# Design review: an antibody Fv against a KTSC domain-containing protein

Target, a KTSC domain-containing protein from Gammaproteobacteria: MEDELTIEIDGVQYTALYSVFGDTLTVSLPDESQRYTELRGLNPISAARVHLRAYVGGVTKQKKQEV

Starting Fv, with heavy chain (HC) and light chain (LC) each numbered sequentially: VH: EVQLLESGGGLVQPGGSLRLSCAASGFTFSSHRMSWVRQAPGKGLEWVSTISIGGGDTYDAESVKGRFTISRDNSKNTLYLQMNSLRAEDTAVYYCAKFPVRITRPGAKPEKDPWGQGTLVTVSS VL: QSALTQPRSVSGSPGQSVTISCTGTRSDVGIGSFVSWYQQHPGKAPKVIIYDVSKRPSGVPDRFSGSKSGNTASLTISGLQAEDEADYYCSAAYNNLRLFGGGTKVTVL

The predicted pose of the binder on its target:
Amino acid sequence: MEDELTIEIDGVQYTALYSVFGDTLTVSLPDESQRYTELRGLNPISAARVHLRAYVGGVTKQKKQEV
Amino acid sequence: EVQLLESGGGLVQPGGSLRLSCAASGFTFSSHRMSWVRQAPGKGLEWVSTISIGGGDTYDAESVKGRFTISRDNSKNTLYLQMNSLRAEDTAVYYCAKFPVRITRPGAKPEKDPWGQGTLVTVSS
Amino acid sequence: QSALTQPRSVSGSPGQSVTISCTGTRSDVGIGSFVSWYQQHPGKAPKVIIYDVSKRPSGVPDRFSGSKSGNTASLTISGLQAEDEADYYCSAAYNNLRLFGGGTKVTVL
């Protein structure tokens, strides 16, 4: 089962895909890089959101470091 | 306008080394994963290697693992490919590429994401 | 070899439609990945014409459309024109790797 998750930061929308097979969550980030989490009772959407927010933090930090 | 310009190709003997460069402009280079893709004469596209935005993670095709090293210098907006232990089957045009992303900015048009024109590497005795 | 299977060639007359398939495993085309399509004219660099399965970049005509069902993605070119004669490649990410299909030559009769 594959679902979309979108978050909006400062008007910019970032979309990830996530799916669960067995107990393993796979998250495809907006640039198609992938992260994996063994859920062990975690909510899949919440875990995927953590990965997506981390991605967004990394991308926006790099942009602000233009000097 | 996004531009990618590859350089450093040439003729080299088997077992030799070559370093490719890709100069990037027109976008925030440090915010994008970057890749090398090659195309042997008369053949299809083959992914070679990808590097994360900070350079901390690299991923290589099995055919080049241990021989090629992708790297980047975000302060110079430049992507590199160090090619060692070259073989005849490495003969190809090498493209610098970024792949489309699932990011929607207000008022922005869907990106064209052009590749560079490529640089030819010929491995021959 | 290519992990994504495409037909070697397809052909059509001007004004007709052609469809190119791109088939992989569920993890290649289906689960956790999206599909992009590249057009390449002889001697030119590849150009993205479809990304995220069905989205068109700026400047790509709407006669190019993409879809996905199961482990197969499809590119359809409707209203075929002479300039559509080119090689077409599908691509998908898998496990932080990038896959390309073997390419399909489109011939306009």

All structures and effects on binding here are computational predictions, not measurements.

## HC V101A

The first candidate, HC V101A, is predicted to bind far worse than the starting design, which remains the running best. In CDR-H3, Val101 rests against Pro30 and Asp31 in a target loop. With alanine, no reliable pose emerges, suggesting that valine's extra nonpolar bulk helps seat the antibody.

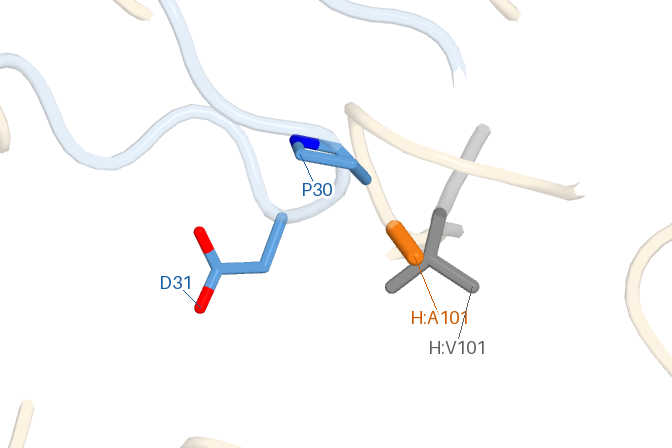
HC V101A overlaid on the earlier pose near target Pro30 and Asp31, with the old side chain gray, the new one orange and target residues blue. Each close-up shows one of several predicted models, with close polar atoms joined by dashes; the text follows the consensus of the predictions, so the two can differ.

## LC A93V

LC A93V is predicted to improve binding and becomes the running best. Both side chains lie against target Glu32 from CDR-L3, but valine may fill the space more fully. Elsewhere, HC Ser30 gains a hydrogen bond to target Glu66, and LC Phe34 reaches target Ser28.

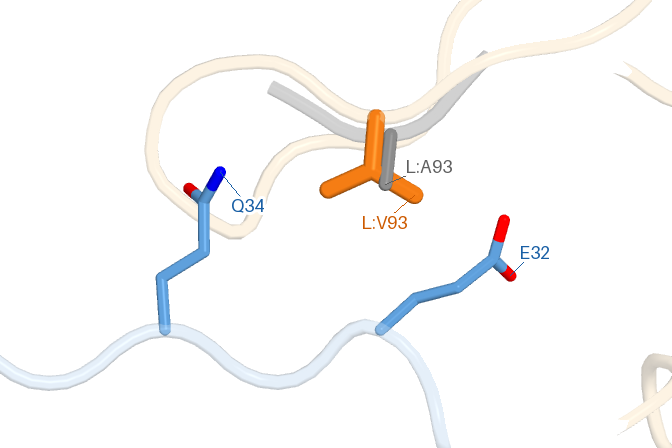
LC A93V beside target Glu32 and Gln34.

## HC R33L and HC T104R

Together, HC R33L and HC T104R are predicted to bind better, and both carry forward. In CDR-H1, Leu33 still contacts target Asp31 but gives up arginine's hydrogen bond to that backbone and its contact with target Ser33. In CDR-H3, Arg104 keeps threonine's main-chain hydrogen bond with target Gln13. LC Phe34 loses target Ser28. These contacts do not explain the gain, and neither substitution can be credited alone.

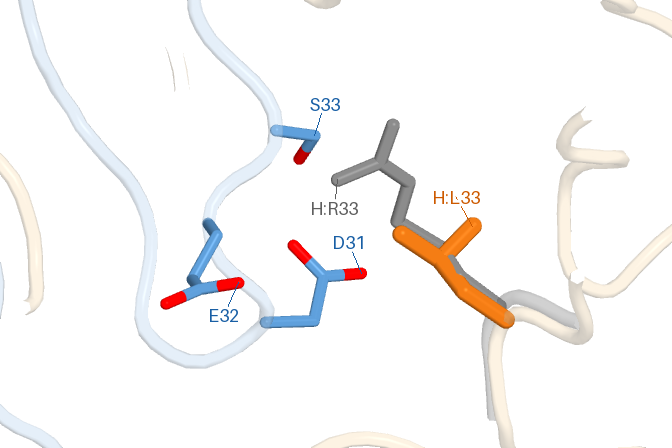
HC R33L with target Asp31, Glu32 and Ser33.

## HC I103S and HC R105W

Pairing HC I103S with HC R105W is predicted to impair binding severely, so neither is kept. These CDR-H3 positions still meet target Tyr14 and Val12, respectively, and tryptophan removes a positive charge near target Lys63. However, HC Arg102 loses its backbone hydrogen bond with target Thr15. A small polar residue and a bulky ring may together unsettle the loop's fit along the target strand.

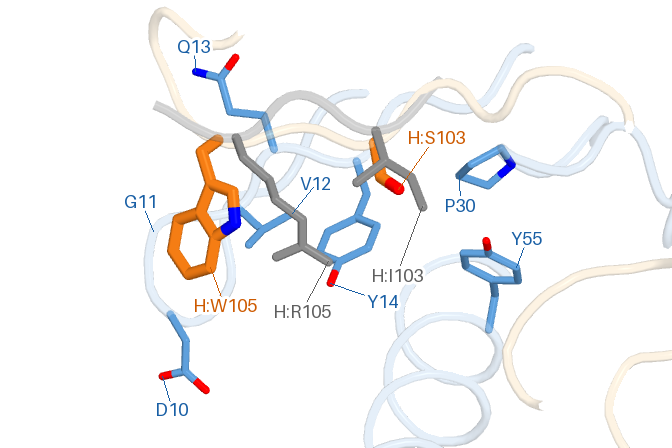
HC I103S and R105W near target Val12, Gln13, Tyr14 and their neighbors.

## HC T28R and LC I31E

The candidate with HC T28R and LC I31E is predicted to bind much worse and is dropped. HC Thr28 in CDR-H1 lies against target Lys63, while LC Ile31 in CDR-L1 grazes target Glu2. The candidate has no dependable pose. Each substitution puts like charges near each other, so repulsion at either site is plausible.

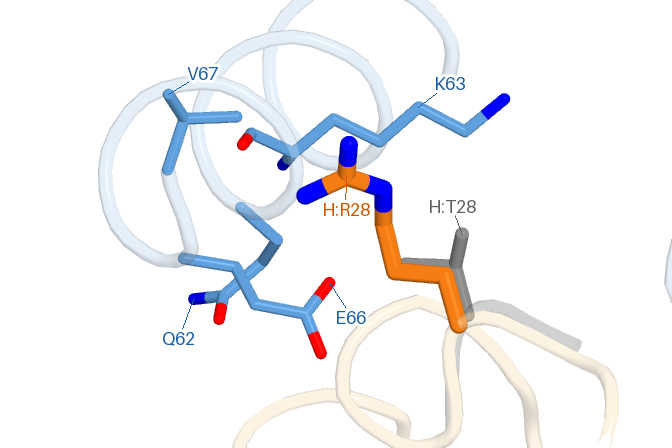
HC T28R overlaid on the earlier pose near target Gln62, Lys63, Glu66 and Val67.

## LC F34W and LC Y94H

With LC F34W and LC Y94H, the Fv is predicted to bind better, making this the running best. Phe34 in CDR-L1 contacts target Leu29 and Glu32. Tryptophan keeps both, extends over target Thr15, Ala16, Leu17 and Ser28, and hydrogen-bonds to target Glu4, as its indole NH allows. CDR-L3 position 94 only brushes target Gln34 before and after.

Backbone hydrogen bonds also appear from LC Gly32 to target Ser19 and from LC Val93 to target Gln34. The contacts point toward tryptophan, although no candidate separates the two substitutions.

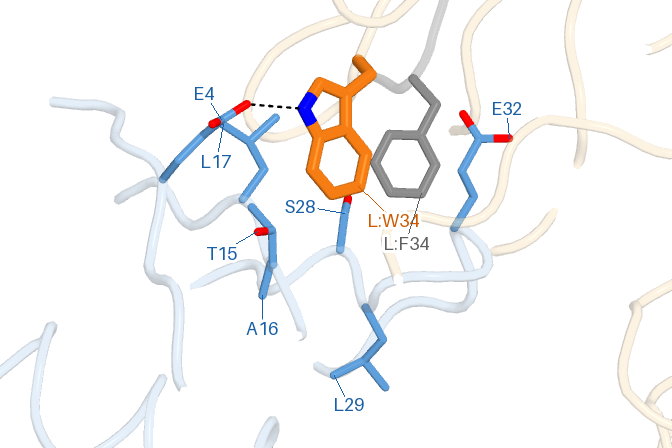
LC F34W among target Glu4, Thr15, Ala16, Leu17, Ser28, Leu29 and Glu32.

## HC P100F

HC P100F leaves predicted binding about the same and is not adopted. Proline in CDR-H3 skims target Pro30, and the larger ring adds only glancing contact with target Asp31 and Glu32. The bond from LC Gly32 to target Ser19 disappears.

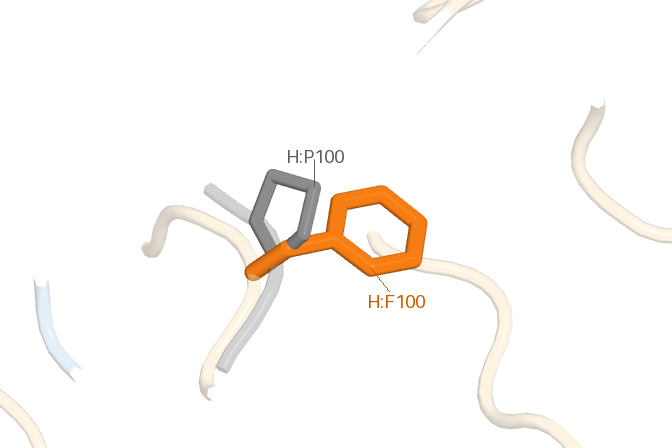
HC P100F, with no target residue close enough to draw.

## HC G54D and HC P100F

Combining HC G54D with HC P100F is also predicted to make little difference, and the running best stands. Gly54 in CDR-H2 has no stable target contact, and aspartate just reaches target Gln62. Phe100 skims target Pro30 and Asp31. Both seem too peripheral to matter.

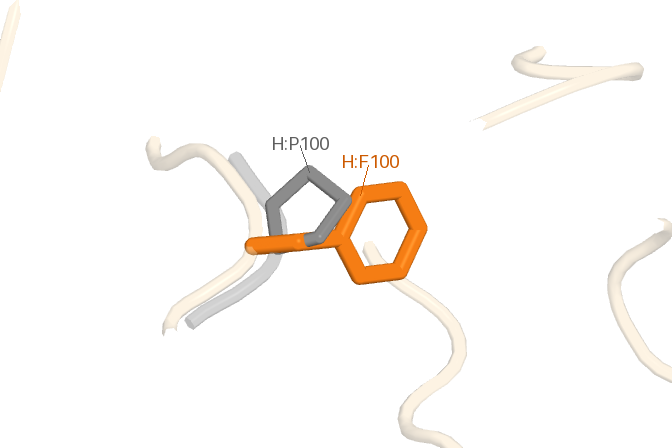
HC P100F in the paired candidate, with no target residue near enough to show.

## LC I31S

LC I31S is predicted to bind about as well as the running best and is not kept. Ile31, which by now rests on target Phe21, gives way to a serine against target Glu2. LC Arg26 picks up Phe21, perhaps compensating, while LC Gly32 loses its bond to target Ser19.

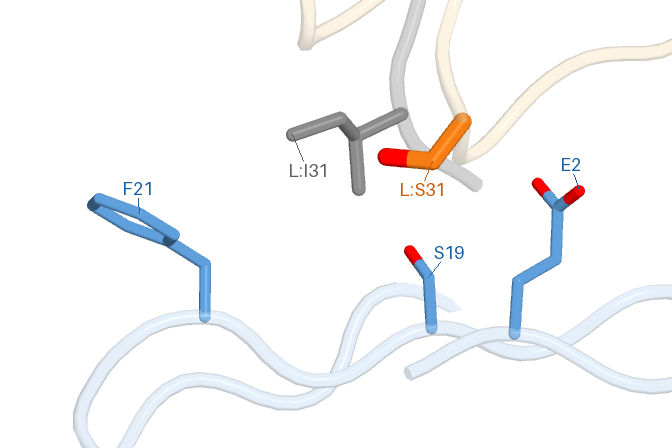
LC I31S with target Glu2, Ser19 and Phe21.

## HC I103T and LC I31V

HC I103T with LC I31V is predicted to impair binding, and both are discarded. HC Thr103 still meets target Tyr14 but offers the ring less nonpolar surface. LC Val31 leaves target Phe21 and only grazes target Glu2 and Ser19, and LC Gly32 again loses its Ser19 bond. Since serine is tolerated at LC 31, HC 103 is the likelier cause.

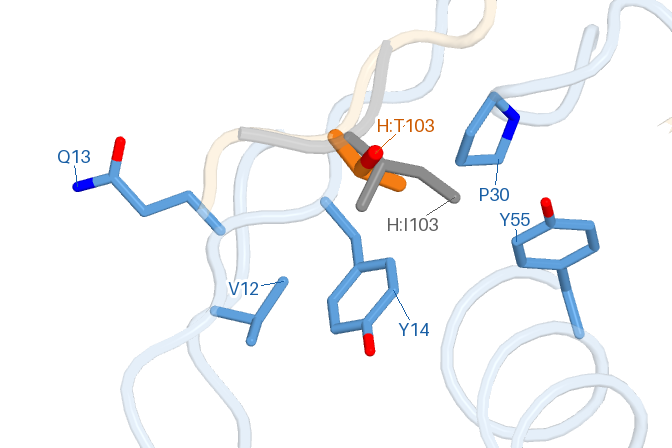
HC I103T near target Val12, Gln13, Tyr14, Pro30 and Tyr55.

## LC L97K

No real change in binding is predicted for LC L97K, so leucine stays. Neither side chain at this CDR-L3 position makes lasting contact with the target, which probably explains why the added charge has so little effect.

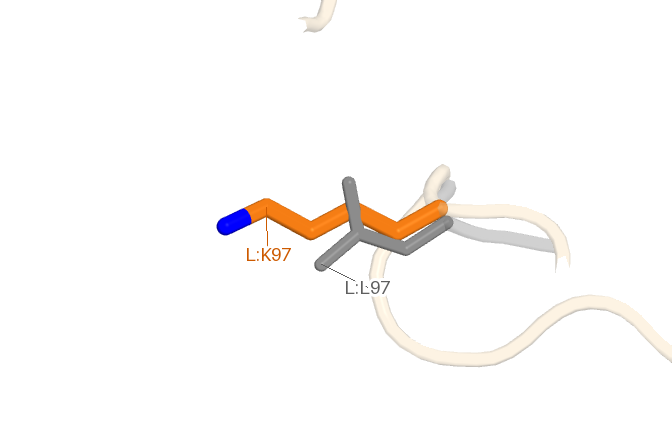
LC L97K, with no target residue within drawing range.

## HC G54D

Alone, HC G54D is predicted to be roughly neutral and is not retained. Aspartate again makes only fleeting contact with target Gln62 where glycine has no steady partner, apparently too little to help.

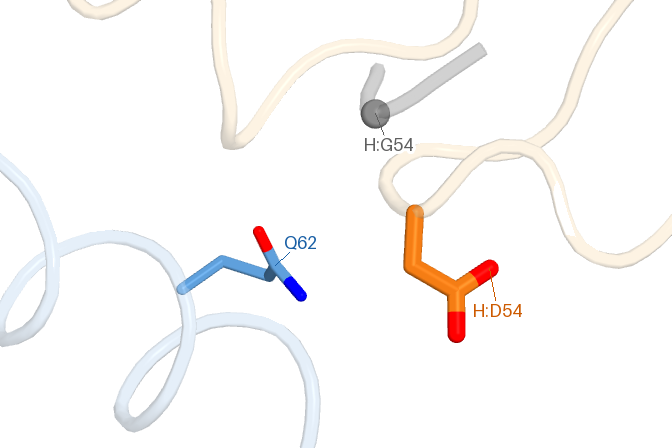
HC G54D beside target Gln62.

## HC G54D and LC I31S

Predicted binding holds level when HC G54D joins LC I31S, and the running best is unchanged. HC Asp54 brushes target Gln62, LC 31 trades target Phe21 for Glu2, and HC Thr28 regains contact with target Lys63. The pair behaves like each substitution alone.

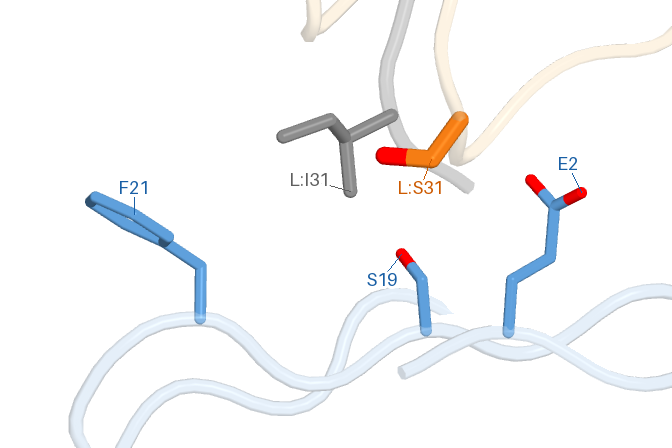
LC I31S in the paired candidate, with target Glu2, Ser19 and Phe21.

## HC I103S and HC R105K

The HC I103S and HC R105K candidate is predicted to bind worse and is set aside. Contacts with target Tyr14 and Val12 persist, and lysine preserves the charge. Every candidate with a smaller, polar residue at HC 103 is predicted to lose ground, suggesting that Tyr14 favors a hydrophobic partner, though that change is never tested alone.

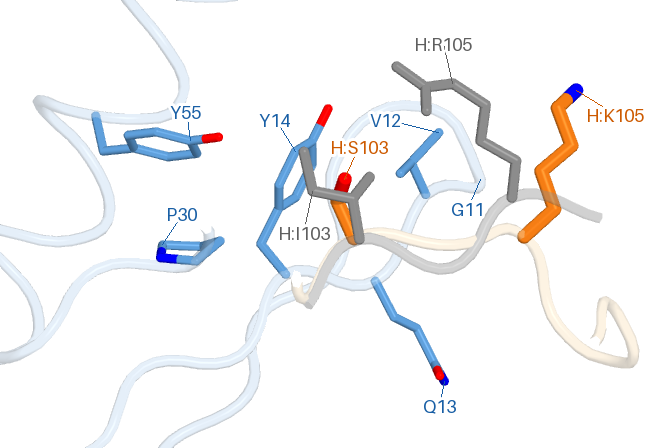
HC I103S and R105K near target Val12, Gln13, Tyr14 and surrounding residues.

## LC R98M

LC R98M is predicted to impair binding sharply, so arginine stays. Arg98 in CDR-L3 forms a salt bridge with target Glu32. Methionine is long and flexible but uncharged, and no trustworthy pose results. This single substitution suggests that the charge pair anchors the interface.

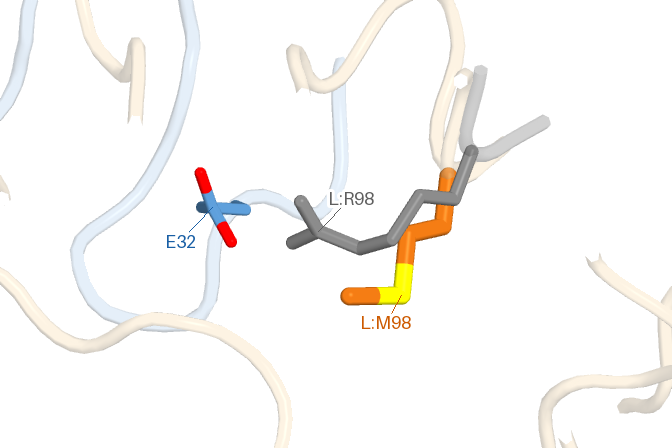
LC R98M overlaid on the earlier pose beside target Glu32.

## HC L33F and LC I31T

HC L33F plus LC I31T is predicted to bind much like the running best, and neither carries forward. HC Phe33 keeps leucine's contact with target Asp31 and adds target Ser33. LC Thr31 leaves target Phe21 and lightly touches target Glu2 and Ser19. HC Ser31 gains a hydrogen bond to target Lys63. Small gains and losses may cancel.

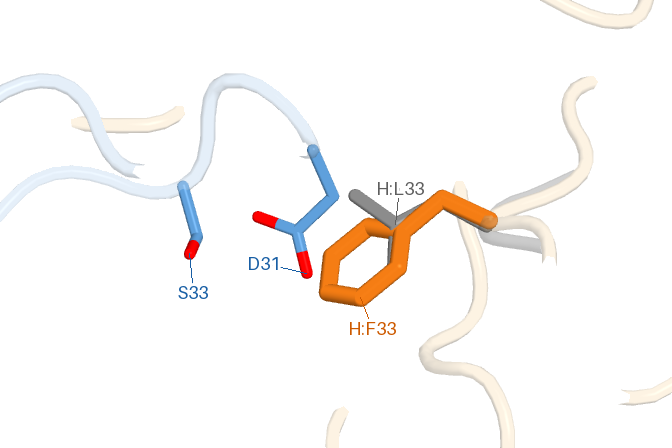
HC L33F with target Asp31 and Ser33.

## HC R102K and HC R105Q

A large drop in binding is predicted for HC R102K with HC R105Q, and the candidate is rejected. In CDR-H3, Lys102 retains the packing and backbone hydrogen bonds with target Thr15 and Pro30, but loses arginine's contact and salt bridge with target Glu32. Gln105 still meets target Val12. HC Ser31 comes against target Lys63, and LC Gly32 loses its bond to target Ser19. Lysine's shorter reach may explain the drop, but Gln105 could contribute.

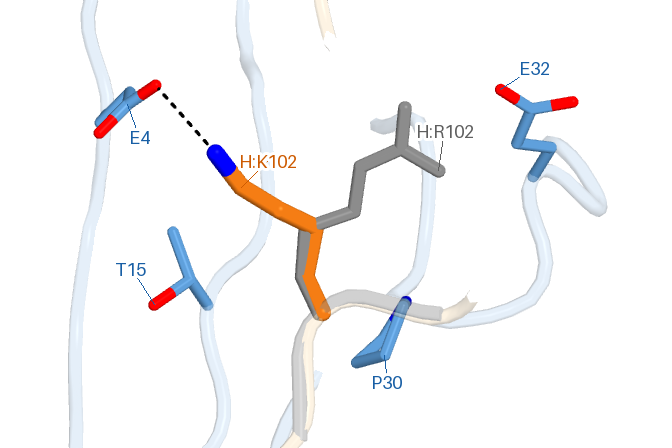
HC R102K with target Glu4, Thr15, Pro30 and Glu32.

## What the predictions favor

The best design overall carries HC R33L and T104R with LC A93V, F34W and Y94H. It has a confidently modelled interface and is predicted to bind far better than the start.

Final sequence: VH: EVQLLESGGGLVQPGGSLRLSCAASGFTFSSHLMSWVRQAPGKGLEWVSTISIGGGDTYDAESVKGRFTISRDNSKNTLYLQMNSLRAEDTAVYYCAKFPVRIRRPGAKPEKDPWGQGTLVTVSS VL: QSALTQPRSVSGSPGQSVTISCTGTRSDVGIGSWVSWYQQHPGKAPKVIIYDVSKRPSGVPDRFSGSKSGNTASLTISGLQAEDEADYYCSAVHNNLRLFGGGTKVTVL

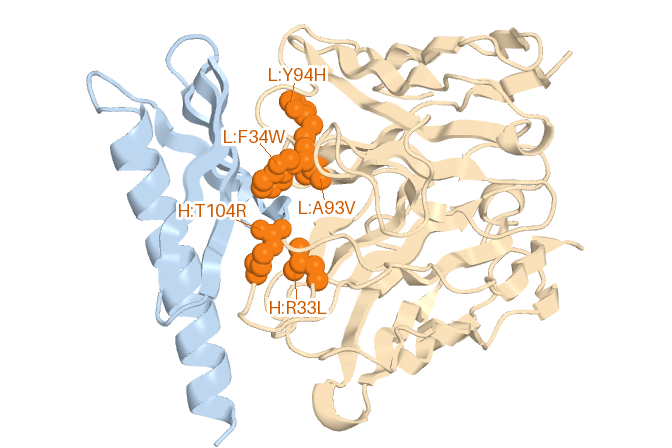
The final complex, with the target pale blue, the Fv pale orange and side chains that differ from the start as orange spheres.

The predictions favor building around target Glu32, with salt bridges from arginines at LC 98 and HC 102 and a valine alongside at LC 93. Tryptophan at LC 34 appears to suit the neighboring strands, combining broad packing with a hydrogen bond to target Glu4. LC Asn95 and Asn96 add hydrogen bonds to target Tyr36 and Gln34.

In CDR-H3, they favor backbone pairing from HC 102 and 104 to target Thr15 and Gln13, supported by hydrophobic Val101 and Ile103. Arg105 against target Val12 is the cautious choice, since its replacements all occur in pairs predicted to bind worse.

HC 54, HC 100 and LC 97 tolerate the substitutions tried without predicted benefit, as does LC 31 with serine or threonine. The predictions argue against shrinking HC Val101 or Ile103, giving up either salt bridge to target Glu32, and probably placing like charges beside target Glu2 or Lys63.